# An antibody Fv against the polar organelle development protein of Klebsiella pneumoniae

Target: MMTLKAMLSQAKSGDASAQTQLGILYAEGSGVTRDYKKARSWFEQAGKQNYADAEYNLGVMYGNGDGVVRDNKKALTWFEKAAEHGHIGARYNLGMIYSQGIGTAKDPVRATFWFELAGQDGSWKTNIRLA

Starting Fv: VH: QVQLQESGPGLVKPSQTLSLTCSFSGFSLPLSRMIAGWIRQPSGKGLEWLAHINRWDRKFYNPSLKSRLTISKDTSKNQVSLKITSVTAADTAVYFCAHIGRYALSIDYWGQGTLVTVSS VL: DIQMTQSTSSLSASVGDRVTITCRASQSVGSNLNWYQQKPGKAVKLLIYYASNLQSGVPSRFSGSGSGTDYTLTISSLQQEDFATYFCQQGNSIPWTFGQGTKLEIK

Modelled complex:
Amino acid sequence: MMTLKAMLSQAKSGDASAQTQLGILYAEGSGVTRDYKKARSWFEQAGKQNYADAEYNLGVMYGNGDGVVRDNKKALTWFEKAAEHGHIGARYNLGMIYSQGIGTAKDPVRATFWFELAGQDGSWKTNIRLA
Amino acid sequence: QVQLQESGPGLVKPSQTLSLTCSFSGFSLPLSRMIAGWIRQPSGKGLEWLAHINRWDRKFYNPSLKSRLTISKDTSKNQVSLKITSVTAADTAVYFCAHIGRYALSIDYWGQGTLVTVSS
Amino acid sequence: DIQMTQSTSSLSASVGDRVTITCRASQSVGSNLNWYQQKPGKAVKLLIYYASNLQSGVPSRFSGSGSGTDYTLTISSLQQEDFATYFCQQGNSIPWTFGQGTKLEIK
Repeated sequence: MMTLKAMLSQAKSGDASAQTQLGILYAEGSGVTRDYKKARSWFEQAGKQNYADAEYNLGVMYGNGDGVVRDNKKALTWFEKAAEHGHIGARYNLGMIYSQGIGTAKDPVRATFWFELAGQDGSWKTNIRLA
Repeated sequence: QVQLQESGPGLVKPSQTLSLTCSFSGFSLPLSRMIAGWIRQPSGKGLEWLAHINRWDRKFYNPSLKSRLTISKDTSKNQVSLKITSVTAADTAVYFCAHIGRYALSIDYWGQGTLVTVSS
Repeated sequence: DIQMTQSTSSLSASVGDRVTITCRASQSVGSNLNWYQQKPGKAVKLLIYYASNLQSGVPSRFSGSGSGTDYTLTISSLQQEDFATYFCQQGNSIPWTFGQGTKLEIK
């Protein structure tokens, strides 16, 4: 009770990290009733602040069709935002998306670009955000 | 009810291949859209992540065992498999099947575990 | 690899006690920190995910806190069923790694 109330207060005041934490809570739906609409709203608020983890999770939501109609083009757009903001998992996902033509035409040049950027420093060790 | 059920050989001789299978049931998503993996625990010791496989069939392996591990899905059987080649006594452990949450990437459901002993 | 250190391997406590178990990462794990409970003969149970989110079916006496490298699991009033081994785990970087465990025993 105290932890959720404190998190909610921080999120309402504009804290992007708290907004992302609430997004994950409602998207996983464990400990609270799952609510993809609430999850998306919190992720969108953090995404307006260019918070890469929230942008990545919006990509995951559209790629899965969680509380939205599955939309690989929208997923691609959100992963591109996260990747531009340095999200390693989003960069790896873009490599897969362009190599396989998921919601876009296959583009092996772009796929190579995003894979190399994700792997530039042994970053396969930092790809926890792949869903 | 969500259920993960490991199946393994119990006893494996050194240098052979250890093969494990995990059956998934009671989940709302098909296995093709899940993240699944394997964890092991040697007797009286800590937990070691081995591998996982995501919805795009991308495979992630612990580097310390990388060349010896193979993870795969069989979505027609709702099963995930792990193979470990060239086993030694160091591979004796309880092996757990795992379901991994798509947003938190936490291990939100574990199987009961199956003991595999590597012995001559 | 990110090393996860639980400085206490064994802890004795009584029913009703407040218990704190700590976990330190060798580098920041960005709130990708989970807590598990293991009892002999039982499936391993997720307690806390993403540093502070309580898993469904876990009693509210369990809580998680921390950020960056330092994390804690707190049991506000220990119950008899809480005697178990507790592991932290980082999910930030592959290989995913676990703390060595803290065994919580009856005093």

The site is largely helical. In the starting model, CDR-H3 of the heavy chain (HC) lies against target E28 and the stretch from N57 to D66, while the light chain (LC) covers target Q21, I24 and S30. Antibody residues carry an HC or LC prefix, and all others belong to the target. Numbering is sequential along each chain.

All structures and outcomes here are computational predictions, untested by experiment. Each step mutates the best design so far and is compared with it.

## CDR-H3 and the surrounding loops

Step 1, HC Y103D/LC Y50R, gives a large predicted loss. HC Y103 normally rests against A27, E28, N57, V60 and M61 and hydrogen-bonds to D66, while LC Y50 covers Q21 and I24. The variant cannot be placed reliably, but an aspartate near acidic E28 and D66 is a plausible liability.

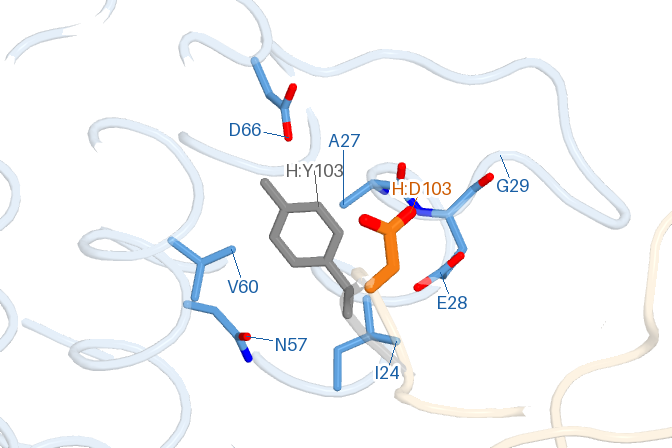
HC Y103D is overlaid on the earlier pose near E28, V60 and D66, with the old side chain gray, the new one orange and target residues blue. Here and below, any dashes link polar atoms that lie close in one sampled model; the text follows the consensus of the predictions, so the two can differ.

In step 2, HC G101N/LC I94K ranks far lower. The asparagine hydrogen-bonds to E28, which the glycine only grazes, and the lysine lies against L130 where the isoleucine meets W124. The pose shifts, and HC R102, HC Y103 and HC A104 lose their backbone hydrogen bonds to E28. Glycine may leave room for this arrangement, although either mutation could disturb it.

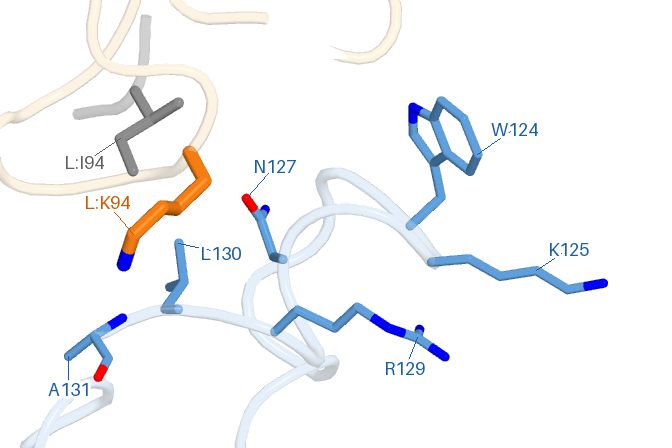
LC I94K is shown with W124, R129 and L130.

Step 3, HC Y103L, is strongly disfavored by the calculation. No dependable pose emerges, but this single mutation isolates the tyrosine's importance. Leucine is hydrophobic, yet lacks both the broad ring and the hydroxyl that probably suit a partly nonpolar pocket bordered by D66.

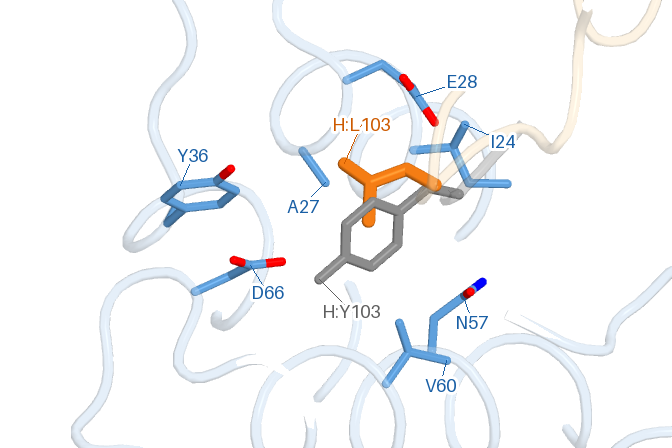
HC Y103L is superimposed on the earlier pose beside A27, V60 and D66.

HC R58I/LC Y50E, step 4, is predicted to bind far worse. HC R58 has no persistent contact, whereas the isoleucine reaches M96. The glutamate, however, gives up the tyrosine's packing and only brushes Q21, and LC S52 loses its hydrogen bond to that residue. These light-chain losses may outweigh the added contact.

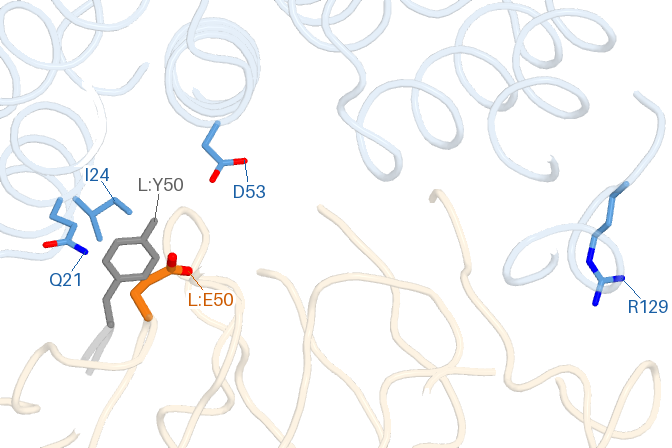
LC Y50E appears with Q21, I24 and D53.

Step 5, HC Y103S/LC N53Y, produces a large predicted loss. LC N53 originally hydrogen-bonds to Q21 and touches L25, but the variant's pose is too uncertain to assign new contacts. Serine is probably too small to fill the HC Y103 pocket, and the light-chain mutation cannot be judged separately.

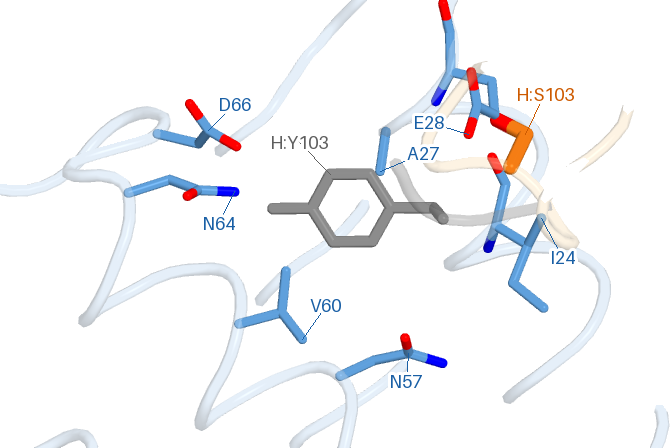
HC Y103S is laid onto the earlier pose near N57, V60 and D66.

In step 6, HC Y103F/HC L105T is predicted to destabilize the complex greatly. Phenylalanine keeps the ring but has no hydroxyl to offer D66, while threonine shortens a side chain that rests on R129. Without a trustworthy pose, either could be responsible.

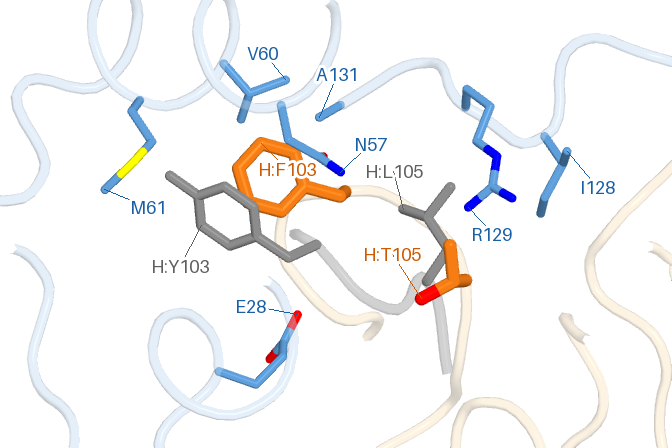
HC Y103F/HC L105T is overlaid on the earlier pose with E28, V60 and R129.

Step 7, HC Y103F/HC L105I, also ranks far lower. Isoleucine preserves the leucine's hydrophobicity, yet the pose remains unresolved. The missing hydroxyl is a reasonable suspect, although both phenylalanine variants also replace HC L105.

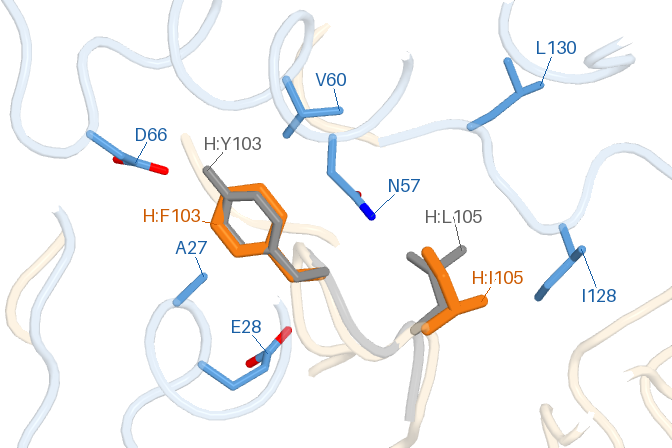
HC Y103F/HC L105I is placed on the earlier pose near E28, D66 and I128.

For step 8, LC Y50L, the result is a predicted loss. Leucine makes only glancing contact with I24 and loses the packing and backbone hydrogen bond to Q21. An aromatic ring may span this helical surface better than any replacement tried. The starting Fv remains the best design so far.

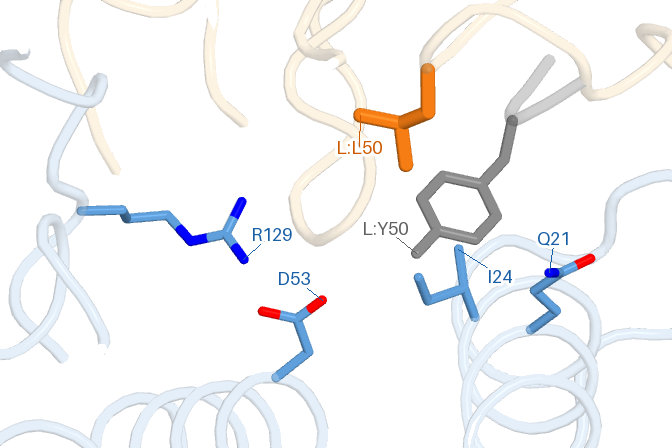
LC Y50L is shown beside Q21, I24 and D53.

## Around target N64, Q21 and H87

Step 9, HC R55Y/LC L54H, yields a predicted gain and is carried forward. The tyrosine packs against N64, replacing the arginine's hydrogen bond, while the histidine, like the leucine, scarcely reaches S30 and G31. The pose shifts, bringing HC W56 onto F79 and I97 as LC S56 loses contacts with S30. The new hydrophobic packing may explain the gain, but neither mutation can be credited alone.

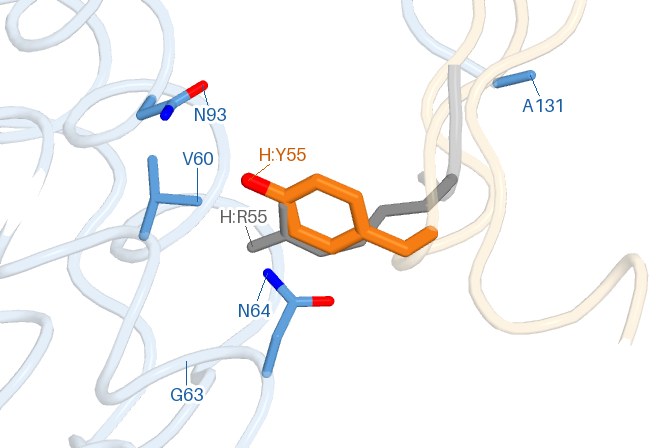
HC R55Y appears with G63, N64 and N93.

HC R102N/LC S52N ranks lower in step 10. HC N102 keeps the backbone hydrogen bond to E28 but loses the arginine's salt bridge to D66 and its contacts with N64, presumably for lack of charge and reach. LC N52 also forfeits the serine's hydrogen bond to Q21, so both mutations may contribute.

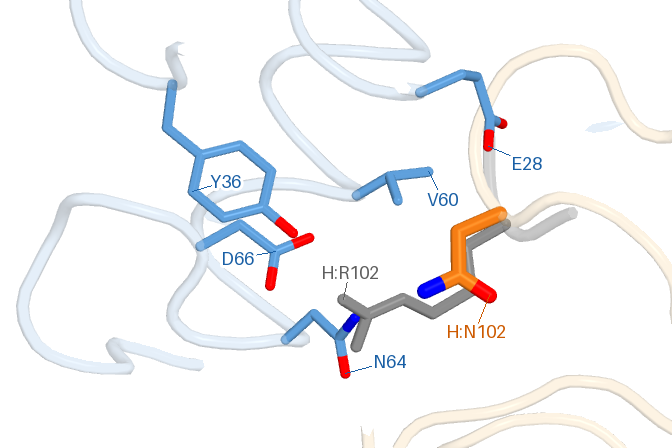
HC R102N is shown near E28, N64 and D66.

Step 11, LC N32Y, is predicted to bind better and joins the best design so far. In the current pose the asparagine hardly touches D53. Tyrosine lies against that residue and hydrogen-bonds to H87, suggesting that its length and polar tip bridge a gap.

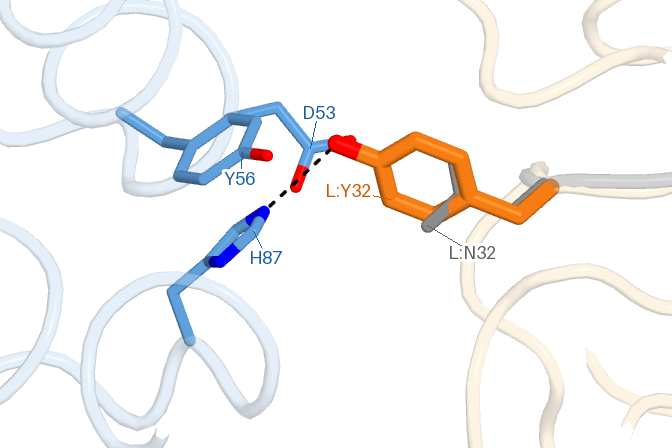
LC N32Y appears among D53, Y56 and H87.

## The CDR-H3 pocket, CDR-H2 and CDR-L2

In step 12, HC Y103V/LC S52K is strongly disfavored by the calculation. Valine still touches I24, A27 and E28, but no longer reaches F43, N57, V60, M61 or D66. The lysine rests on Q21 without the serine's hydrogen bond. An underfilled pocket would agree with step 3, though the lysine may add to the loss.

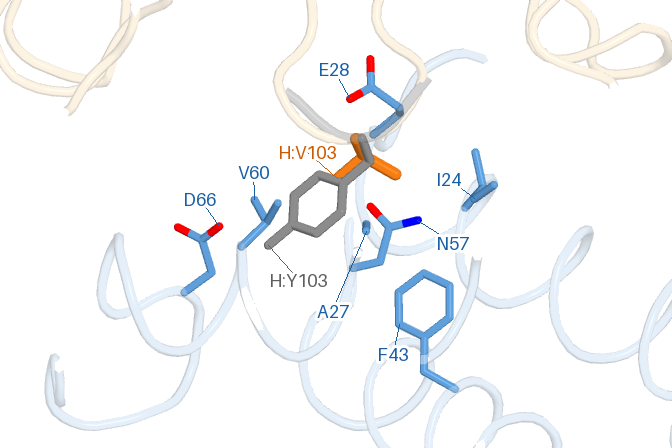
HC Y103V is shown with A27, E28, F43, V60 and D66.

Step 13, HC W56L/HC A104L, brings a large predicted loss. The tryptophan spans F79, N93, M96, I97 and I102, whereas its replacement finds no lasting contact. HC L104 retains the alanine's contacts with E28 and adds I24, but the pose shifts and HC Y61 loses interactions with N127 and R129. Lost aromatic packing and crowding in CDR-H3 are both possible causes.

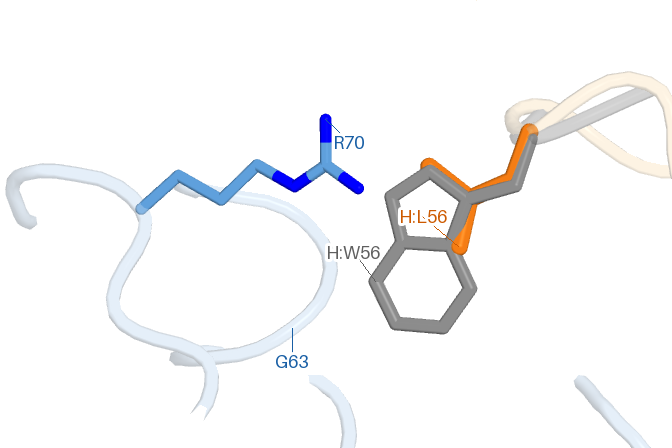
HC W56L is shown near G63 and R70, with the old binder laid onto the new pose.

Step 14, HC R58F/LC N53L, is predicted to stabilize the complex and is kept. Phenylalanine gives up the arginine's hydrogen bonds to N93 and the Y92 backbone, and settles against M96, I97, Q100 and I102. Leucine similarly trades hydrogen bonding with Q21 for packing against M7 and I24. Both appear to match nonpolar surfaces, though their separate contributions are unknown.

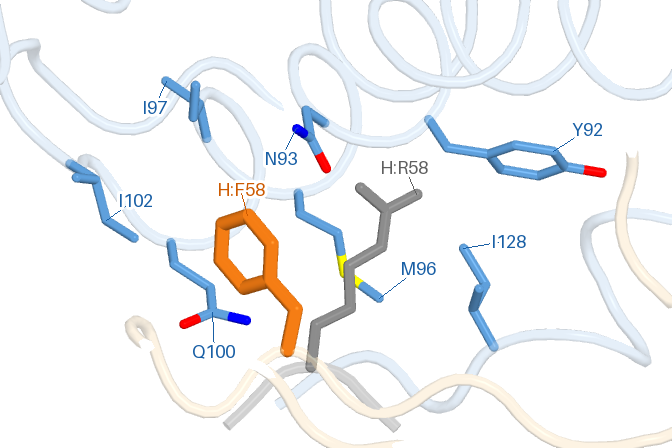
HC R58F appears with M96, I97, Q100 and I102.

## The whole interface

The best design overall carries HC R55Y/HC R58F/LC N32Y/LC N53L/LC L54H and ranks far higher than the start.

Final Fv: VH: QVQLQESGPGLVKPSQTLSLTCSFSGFSLPLSRMIAGWIRQPSGKGLEWLAHINYWDFKFYNPSLKSRLTISKDTSKNQVSLKITSVTAADTAVYFCAHIGRYALSIDYWGQGTLVTVSS VL: DIQMTQSTSSLSASVGDRVTITCRASQSVGSYLNWYQQKPGKAVKLLIYYASLHQSGVPSRFSGSGSGTDYTLTISSLQQEDFATYFCQQGNSIPWTFGQGTKLEIK

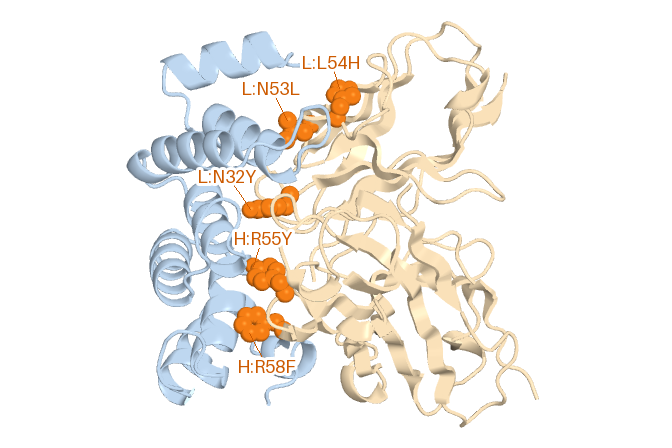
The final complex shows the target in pale blue, the binder in pale orange and the mutated side chains as orange spheres.

The predictions favor a CDR-H3 whose backbone hydrogen-bonds to E28, with HC Y103 filling the pocket beside V60 and a long, positive HC R102 pairing with D66. They favor tyrosines at LC 50, over Q21 and I24, and at LC 32, reaching H87. Paired mutations also support aromatic residues at HC 55 against N64 and at HC 56 and HC 58 around I97, a nonpolar LC 53, and a small hydrogen-bonding LC 52.

The calculation disfavors smaller or charged replacements for HC Y103 and LC Y50. Less certainly, it argues against enlarging HC G101 or HC A104, where an added contact can come at the expense of those already holding the antibody in place.